# A minibinder for an archaeal ArsR-type protein, side chain by side chain

The starting design is an 83-residue helical minibinder that lies against an archaeal HTH ArsR-type domain-containing protein, using its first and third helices. No binder here has been made or tested: structures and binding effects are all computed.

Target: MAERFVDLLGKEYRGQVLEFLRDSPDQMFTINEVAESVDGSYPAVRDFIRELEDLDLVKIRKKGSSYLVEFNQDSRYFDTVDSIFQVEVNPLFTAADEFVHDLMESDELEEKTLSVVLFGSVARGTADANSDIDVFFLVEDGVDTDYFKNLVIQKARNREYEIVPVVEPVNEFLENYRERKRFEENLMRDSELLYGDSLDEKVD

Starting binder: SPKLDMLLFLLRIAKENMLSQRDKMTEEEYEEMKKALDDFIAEAEKEVAASEGASPEEEQHLHQRIIDRFAALRRRLIRKFLK

Structure prediction before any mutation:
């Protein structure tokens, strides 16, 4: 499943206006024609089109008594909008996020977990399709971390991707961070929060 | 960077799409969703501002990270408020 950025704009009228104009960049429309093609009121669509003109994304031309709107193919943003629309959300990031959400529906694991962060190449935006999904779990002191890790591994079985869990109790994490250990310093710099409190909140 | 600036603009549209479902939420839920989205965009704006002078590769990595994080935030907000 390849989720694209354009899918995140949804069906709200502003996204519909952009898509309508981008799909027919060589055509001119009255503001009313644009408004009739989307699920928005005429005043709202008019105001948004003026905003797009201010951003140099559309041109408004007077022809007789009418104002015509077209997508601005000369805009420095023309190729940029299309490029962004087609960018895919990294499926490994999505997989990590969904896995952690599903995992935290277990009361046993959730009750013991303070924070979950994504780290490694997926978190940095540098992963390829063969990259591991590295996930760090900050857990309460006293948790059997080997048992916790084994439960995570069991939940990750038979997935199309490799989940690599690392589990530390909060006191161990704080001690390692105070000692300037590389792993914990890298987590503070390069990780992405998936669940719970941020790691910054724990070290203050 | 025109690419990162346009991304920030499009994220505001994506935010408005999420918030357009006002009738499916209590006032408190709506304000919580709005705050989460506003906080995300504010942080992305800081990251984009801090990226001035970055290489094209660094800009592409930031672009991808912002998109991935926004998609994840959106999924979590949908699950929490719009099920």
């Amino acid at each position: 499943m390849a989720e694209r950025f354009v899918d995140l704009l949804g069906k709200e009228y502003r996204g519909q206006v952009l898509e309508f104009l981008r799909d027919s960049p060589d055509q001119m429309f009255t503001i009313n024609e644009v408004a009739e093609s989307v699920d928005g009121s005429y005043p709202a669509v008019r105001d948004f089109i003026r905003e797009l003109e201010d951003l140099d994304l559309v041109k408004i031309r007077k022809k007789g008594s009418s104002y015509l709107v077209e997508f601005n193919q000369d805009s420095r943003y023309f190729d940029t909008v299309d490029s962004i629309f087609q960018v895919e959300v990294n499926p490994l990031f999505t997989a990590a996020d969904e896995f952690v959400h599903d995992l935290m529906e277990s009361d046993e694991l959730e009750e013991k977990t303070l924070s979950v962060v994504l780290f490694g190449s997926v978190a940095r935006g540098t992963a390829d399709a063969n990259s591991d999904i590295d996930v760090f779990f900050l857990v309460e002191d006293g948790v059997d971390t080997d048992y916790f890790k084994n439960l995570v591994i069991q939940k990750a079985r038979n997935r199309e991707y490799e989940i690599v869990p690392v589990v530390e109790p909060v006191n161990e994490f704080l001690e390692n961070y105070r000692e300037r250990k590389r792993f914990e310093e890298n987590l503070m710099r390069d990780s992405e929060l998936l669940y719970g409190d941020s790691l910054d909140e724990k070290v203050d | 960077s025109p690419k990162l600036d346009m991304l920030l603009f499009l994220l505001r549209i994506a935010k408005e799409n999420m918030l357009s479902q006002r009738d499916k939420m209590t006032e408190e839920e709506y304000e919580e969703m709005k705050k989460a989205l506003d906080d995300f965009i504010a942080e992305a704006e800081k990251e984009v501002a801090a990226s001035e002078g970055a290489s094209p590769e660094e800009e592409q990595h930031l672009h991808q990270r912002i998109i991935d994080r926004f998609a994840a935030l959106r999924r979590r907000l949908i699950r929490k408020f719009l099920k």

Binder helix 1 lays Met6, Leu7, Phe9, Leu10 and Ile13 along a hydrophobic target surface that includes Phe5, Phe48, Leu55, Leu57 and Ile84. Further along, binder Asn17 meets the target's Gly10–Glu12 loop. Helix 3 is more polar, hydrogen bonding to the target backbone at Glu88 and Asn90 and pairing arginines with target Glu3, Asp97 and Glu192.

Each candidate modifies the incumbent, meaning the best design so far, and is compared with it.

## The two ends of helix 1

Consider K3M/E16M, where binder Lys3 rests against target Thr80 and binder Glu16 against target Arg14. The pair is predicted to improve binding, and this candidate becomes the incumbent. Met3 only grazes target Thr80 and Ile84, while Met16 keeps the Arg14 contact. Methionine can cover nonpolar surface without the cost of desolvating a charge, but the contacts explain little, and neither change can be credited alone.

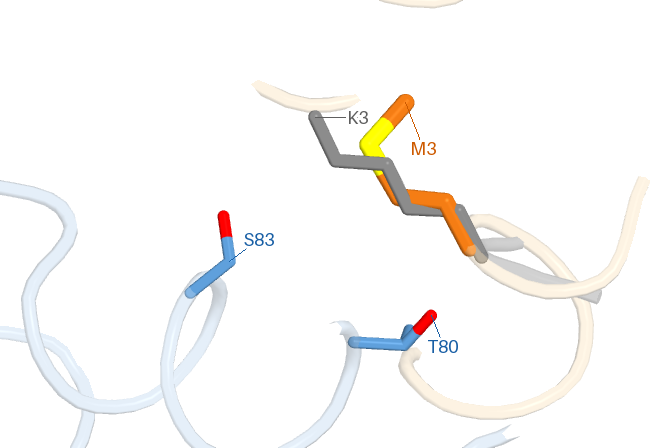
K3M near target Thr80 and Ser83, with the old side chain gray, the new one orange and target residues blue. In every panel, a dashed line is a polar contact in that particular model; the description keeps to bonds found in a majority of the models.

## Helix 3 beside the target's N-terminal helix

I67M replaces an isoleucine seated against target Phe5 and Val87. It is likely detrimental to predicted binding, so the incumbent stays. Met67 keeps both partners and also reaches target Arg4, Glu88 and Val89, but binder Leu7 loses target Ile84. The longer, more flexible chain may disturb the neighboring fit; touching more residues need not mean fitting better.

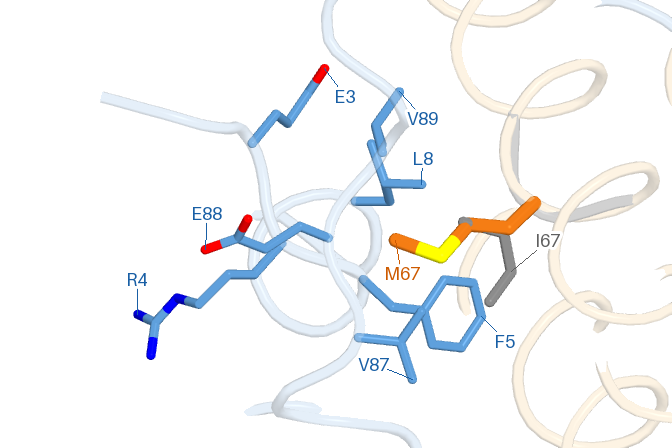
I67M among target Arg4, Phe5, Val87, Glu88 and Val89.

R74Q alters an arginine that, in the incumbent, forms a salt bridge with target Glu3 and leans on target Leu8. Grafting it on improves the modelled grip, and it is carried forward. Gln74 stays against Leu8 and hydrogen bonds to its backbone, although binder Phe70 loses touch with that residue. A short amide bonded to the main chain plausibly offers more than a flexible surface salt bridge.

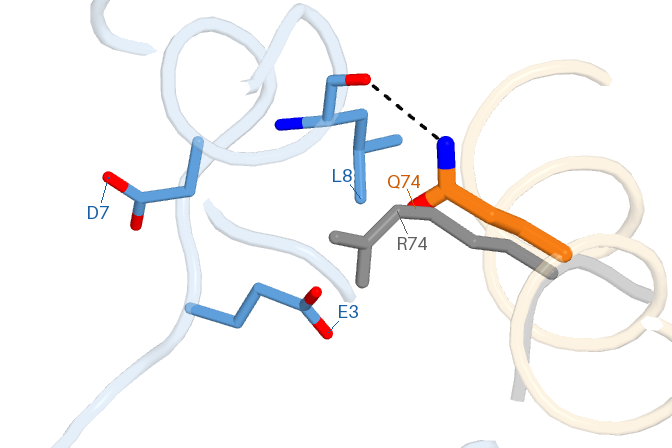
R74Q beside target Glu3, Asp7 and Leu8.

F9M/Q74F changes that glutamine, with its backbone bond to target Leu8, along with binder Phe9, which nestles among target Phe48, Leu52 and Leu55. The computed call is much weaker binding, and both changes are dropped. Met9 merely brushes target Leu18, Leu55 and Leu57. Phe74 still touches Leu8 but cannot make the hydrogen bond, and binder Asn17 trades its bond to the target's Lys11 backbone for one to Leu8. Either change could be responsible.

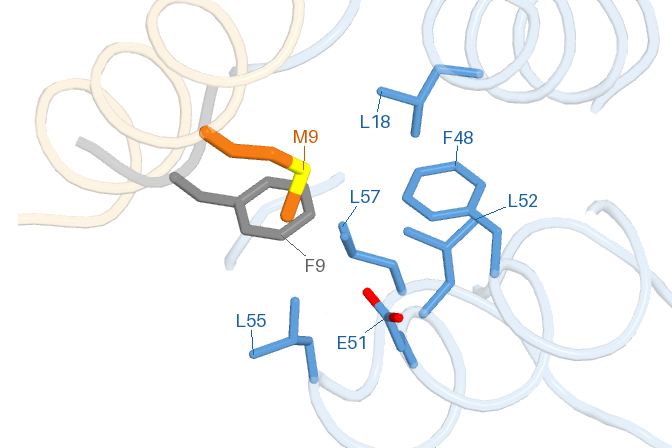
F9M amid target Leu18, Phe48, Leu52, Leu55 and Leu57.

## The hydrophobic face of helix 1

Consider M6L, at a methionine spanning target Leu57, Tyr77, Val81 and Ile84. It is predicted to worsen binding sharply. Leu6 touches target Thr80 and keeps the other partners except Leu57. Both side chains are hydrophobic, so shape is the likely issue: branched leucine lacks methionine's reach.

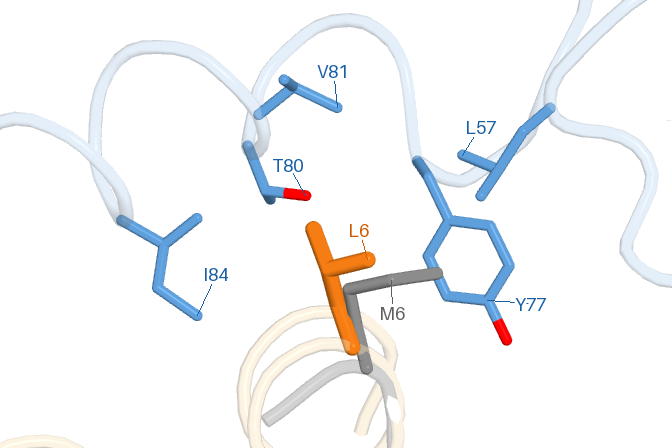
M6L with target Leu57, Tyr77, Thr80, Val81 and Ile84.

L7D puts an acid where leucine lies against target Phe5 and Ile84. Relative to the incumbent, it is expected to be very detrimental. Asp7 hardly reaches either residue, and binder Leu10 loses target Phe85. A short carboxylate probably leaves this greasy patch poorly covered while finding no partner for its charge.

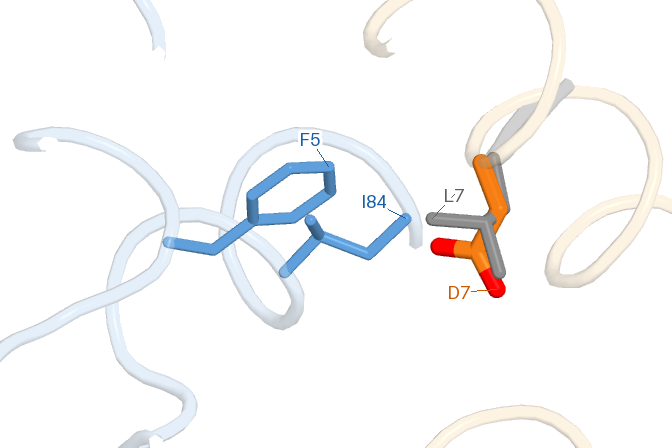
L7D facing target Phe5 and Ile84.

## Contacts with the target's loops and the patch between them

D68A trims an aspartate that hydrogen bonds to the backbone of target Asn90 and touches both Asn90 and Phe93. Adding it to the incumbent greatly loosens the predicted grip. Ala68 retains only Phe93. Binder His61 and His63 also lose target Thr126 and Ile84, respectively, and binder Gln64 loses its backbone bond to target Glu88. Asp68 thus seems to hold this whole stretch of helix 3 in register.

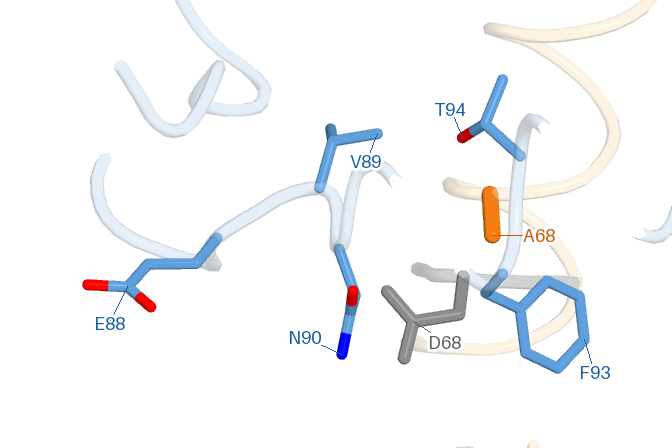
D68A near target Glu88, Val89, Asn90 and Phe93.

N17H replaces an asparagine that sits against target Leu9, Gly10 and Glu12 and bonds to the backbone of Lys11 and Glu12. Here the prediction is far weaker binding. His17 touches the same residues but makes neither hydrogen bond. The ring presumably cannot place its polar atoms where the amide does.

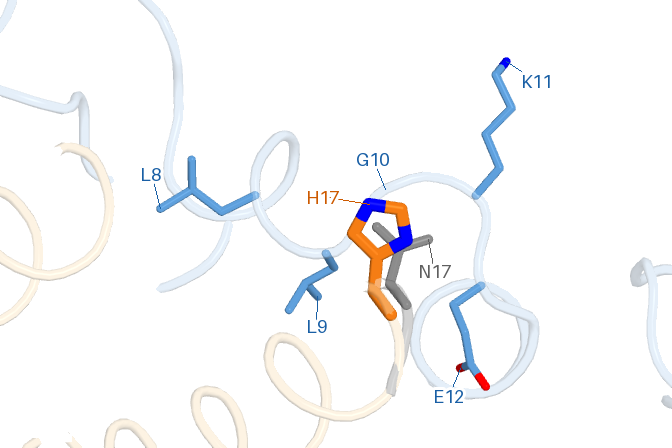
N17H at the target segment from Leu8 to Glu12.

Consider L7E, another acid in place of the leucine touching target Phe5 and Ile84. The model has it worsening binding. Glu7 keeps Phe5 but loses Ile84. The penalty is milder than with aspartate, perhaps because the extra methylene supplies some nonpolar contact, yet both results point to a hydrophobic requirement.

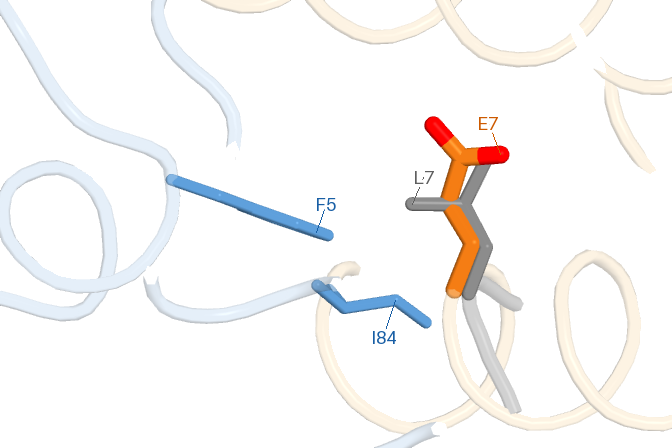
L7E beside target Phe5 and Ile84.

L10V shortens a leucine in contact with target Phe5, Ile84 and Phe85. It is likely to be highly detrimental, going by the prediction. Val10 picks up target Leu9 but falls short of Phe85, and binder Arg75 and Arg79 lose their salt bridges to target Asp97. Valine probably underfills the site, and its β-branch is less comfortable in a helix.

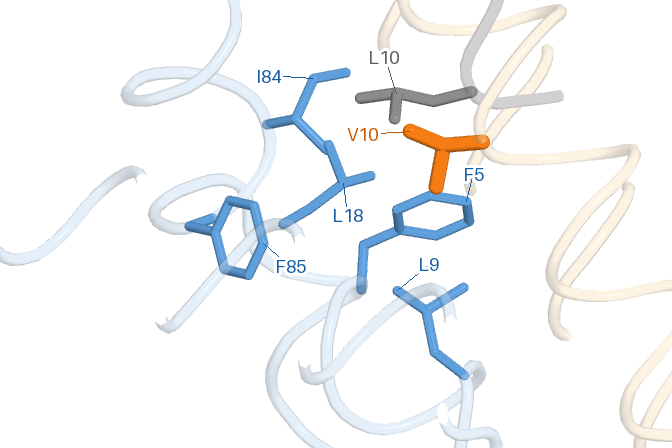
L10V among target Phe5, Leu9, Leu18, Ile84 and Phe85.

N17S returns to the asparagine bonded to the backbone of target Lys11 and Glu12. Grafting in serine loosens the computed grip considerably. Ser17 touches Glu12 and bonds to the backbone of target Leu9 instead. With a larger and a smaller polar residue both losing the original bonds, asparagine's particular length and geometry appear to matter.

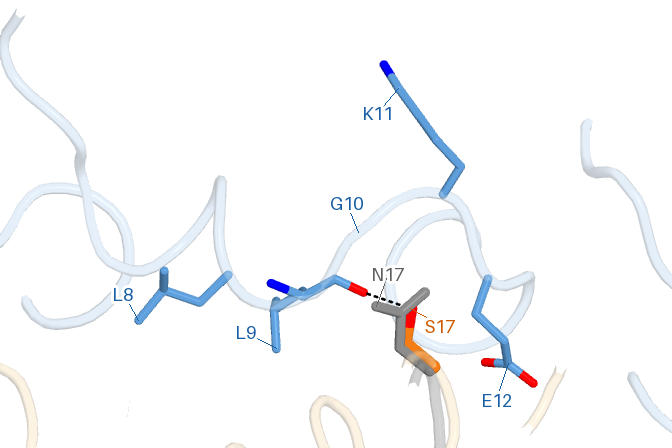
N17S beside target Leu9, Gly10, Lys11 and Glu12.

## Around target Ile84 and Phe93

M6L/R69H changes the methionine that reaches target Leu57, Tyr77, Val81 and Ile84, plus an arginine that lies against target Phe93 and pairs with Glu192. The predicted verdict is weaker binding, so the incumbent stands. Leu6 again misses Leu57, and now Tyr77 too. His69 keeps both partners, hydrogen bonding to Glu192 and to the backbone of target Ala123. M6L is the natural suspect given its result alone, though the drop is smaller here.

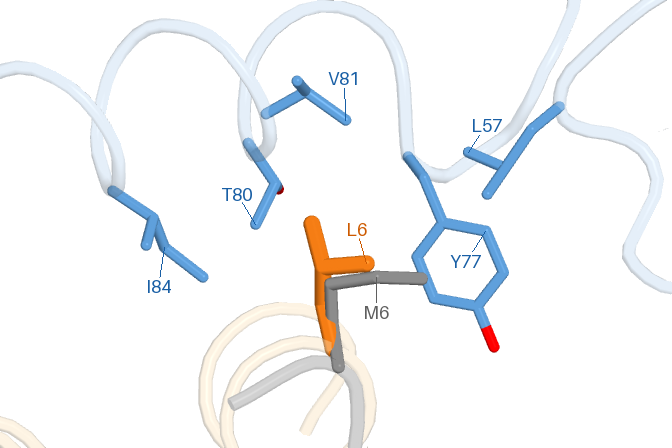
M6L from the paired candidate, with target Leu57, Tyr77, Thr80, Val81 and Ile84.

Consider H63L, at a histidine that touches target Ile84. It is expected to improve binding and joins the incumbent. Leu63 contacts both Ile84 and target Val87, and an aliphatic side chain probably suits them better than a polar ring. Elsewhere, binder Met3 settles against target Thr80 and Ser83, binder Arg75 gains a salt bridge with target Glu98, and binder Arg79 lets go of target Asp97 and His101.

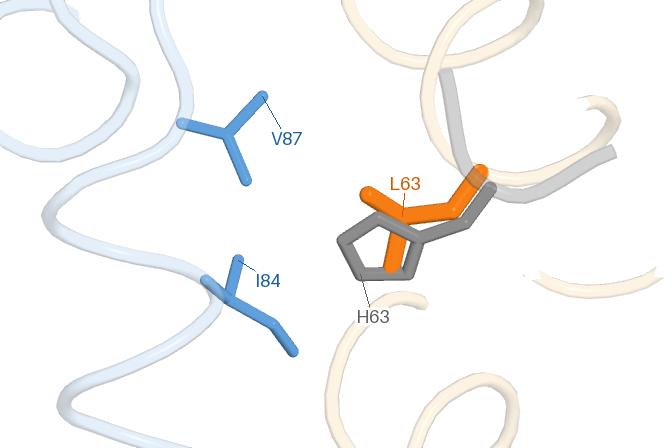
H63L against target Ile84 and Val87.

R69L/A71S replaces the arginine at target Phe93 and Glu192, and an alanine tucked against target Leu8 and Val89. In the model the pair is detrimental, and it is not kept. Leu69 holds Phe93 but loses Glu192, while Ser71 keeps its neighbors and adds a hydrogen bond to target Glu3. Binder His61 and Arg65 also lose target Thr126 and Arg124, respectively. The cost could come from the missing polar partner for Glu192, a hydroxyl in a nonpolar niche, or both.

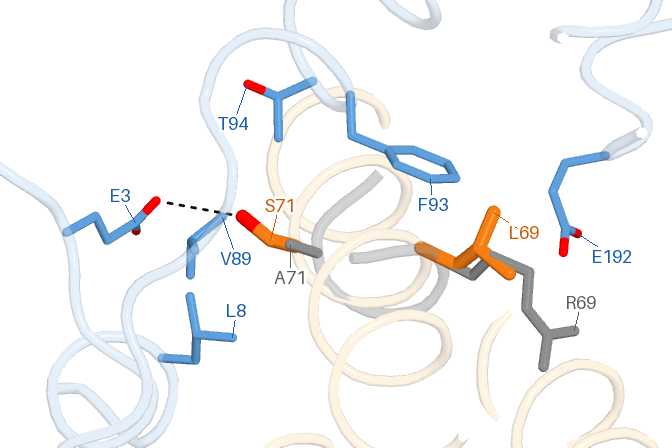
R69L/A71S with target Glu3, Leu8, Val89, Phe93 and Glu192.

## Toward the edges of the interface

R79Q alters an arginine that now only skims target Glu98. Grafting it onto the incumbent leaves the predicted grip about the same, and it is not adopted. Gln79 has no lasting target contact, suggesting that this position contributes little in the current arrangement.

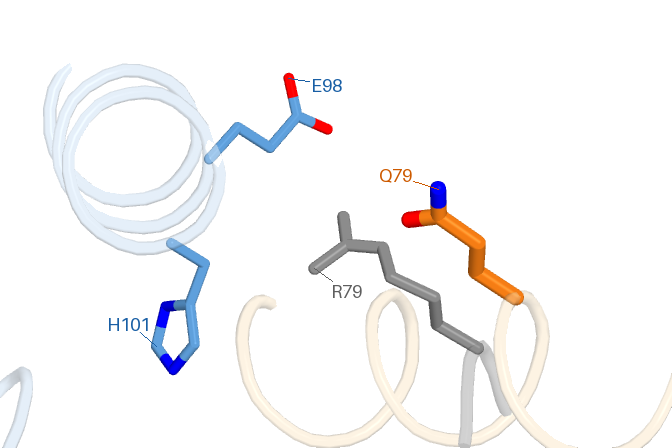
R79Q near target Glu98 and His101.

R69H, this time alone, replaces the arginine touching target Phe93 and paired with Glu192. The computed call is essentially unchanged binding, so Arg69 stays. His69 keeps both neighbors and hydrogen bonds to Glu192 and the target's Ala123 backbone. Binder Arg76 gains a salt bridge to Glu192 as binder Arg65 loses one. The polar network seems able to rearrange, which supports blaming M6L in the earlier pair.

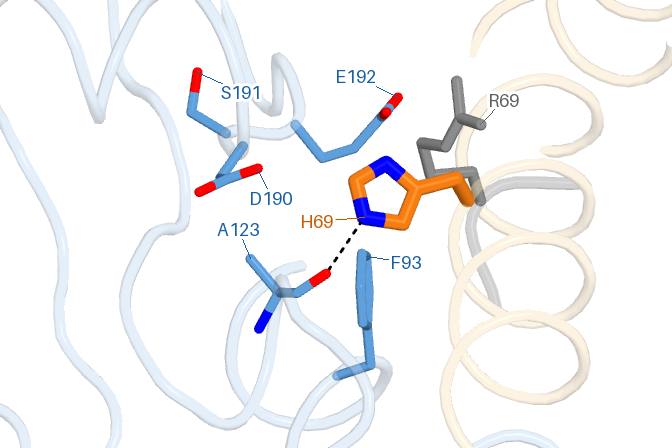
R69H with target Phe93, Ala123 and Glu192.

Consider D5S, where the binder's aspartate makes only glancing contact with target Tyr77. It is predicted to leave binding about where it is, and the incumbent is retained. Ser5 makes no persistent contact with the target, as one would expect of a peripheral position.

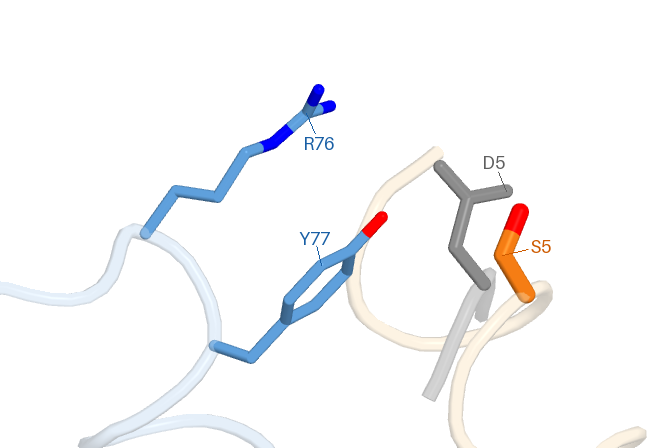
D5S near target Arg76 and Tyr77.

## What this target wants

The best design carries K3M, E16M, H63L and R74Q. It is predicted to bind far better than the start, with a confidently modelled interface.

Final binder: SPMLDMLLFLLRIAKMNMLSQRDKMTEEEYEEMKKALDDFIAEAEKEVAASEGASPEEEQHLLQRIIDRFAALQRRLIRKFLK

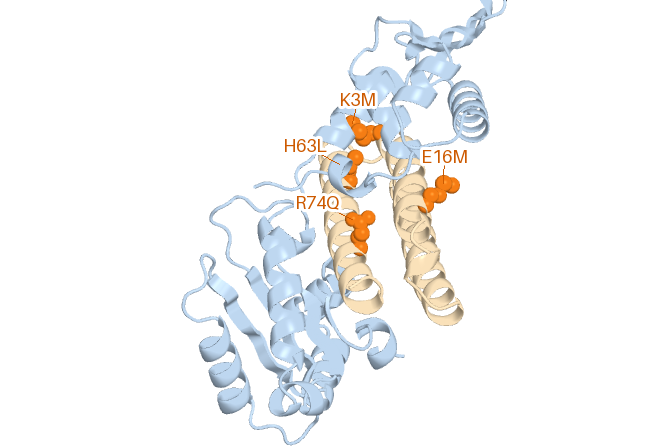
The whole final complex, with the target pale blue, the binder pale orange and side chains that differ from the start as orange spheres.

The predictions favor closely fitted hydrophobic side chains on binder helix 1: Met6 reaching target Leu57, Leu7 covering target Phe5 and Ile84, and Leu10 extending to target Phe85. On helix 3, they favor isoleucine over methionine at position 67 and leucine over histidine at 63, both beside target Val87. Binder Phe9, Ala71 and the methionines at 3 and 16 belong to the preferred design, but are only examined in pairs.

They also favor short polar side chains that bond to the target's backbone: binder Asn17 to Lys11 and Glu12, Asp68 to Asn90, and Gln74 to Leu8. Binder position 69 accepts arginine or histidine, each engaging target Glu192, while positions 5 and 79 tolerate the neutral polar replacements tried.

The changes to avoid, by these predictions, are acids at binder position 7, shorter branched side chains at 6 and 10, and replacements at 17 or 68 that give up the existing backbone hydrogen bonds.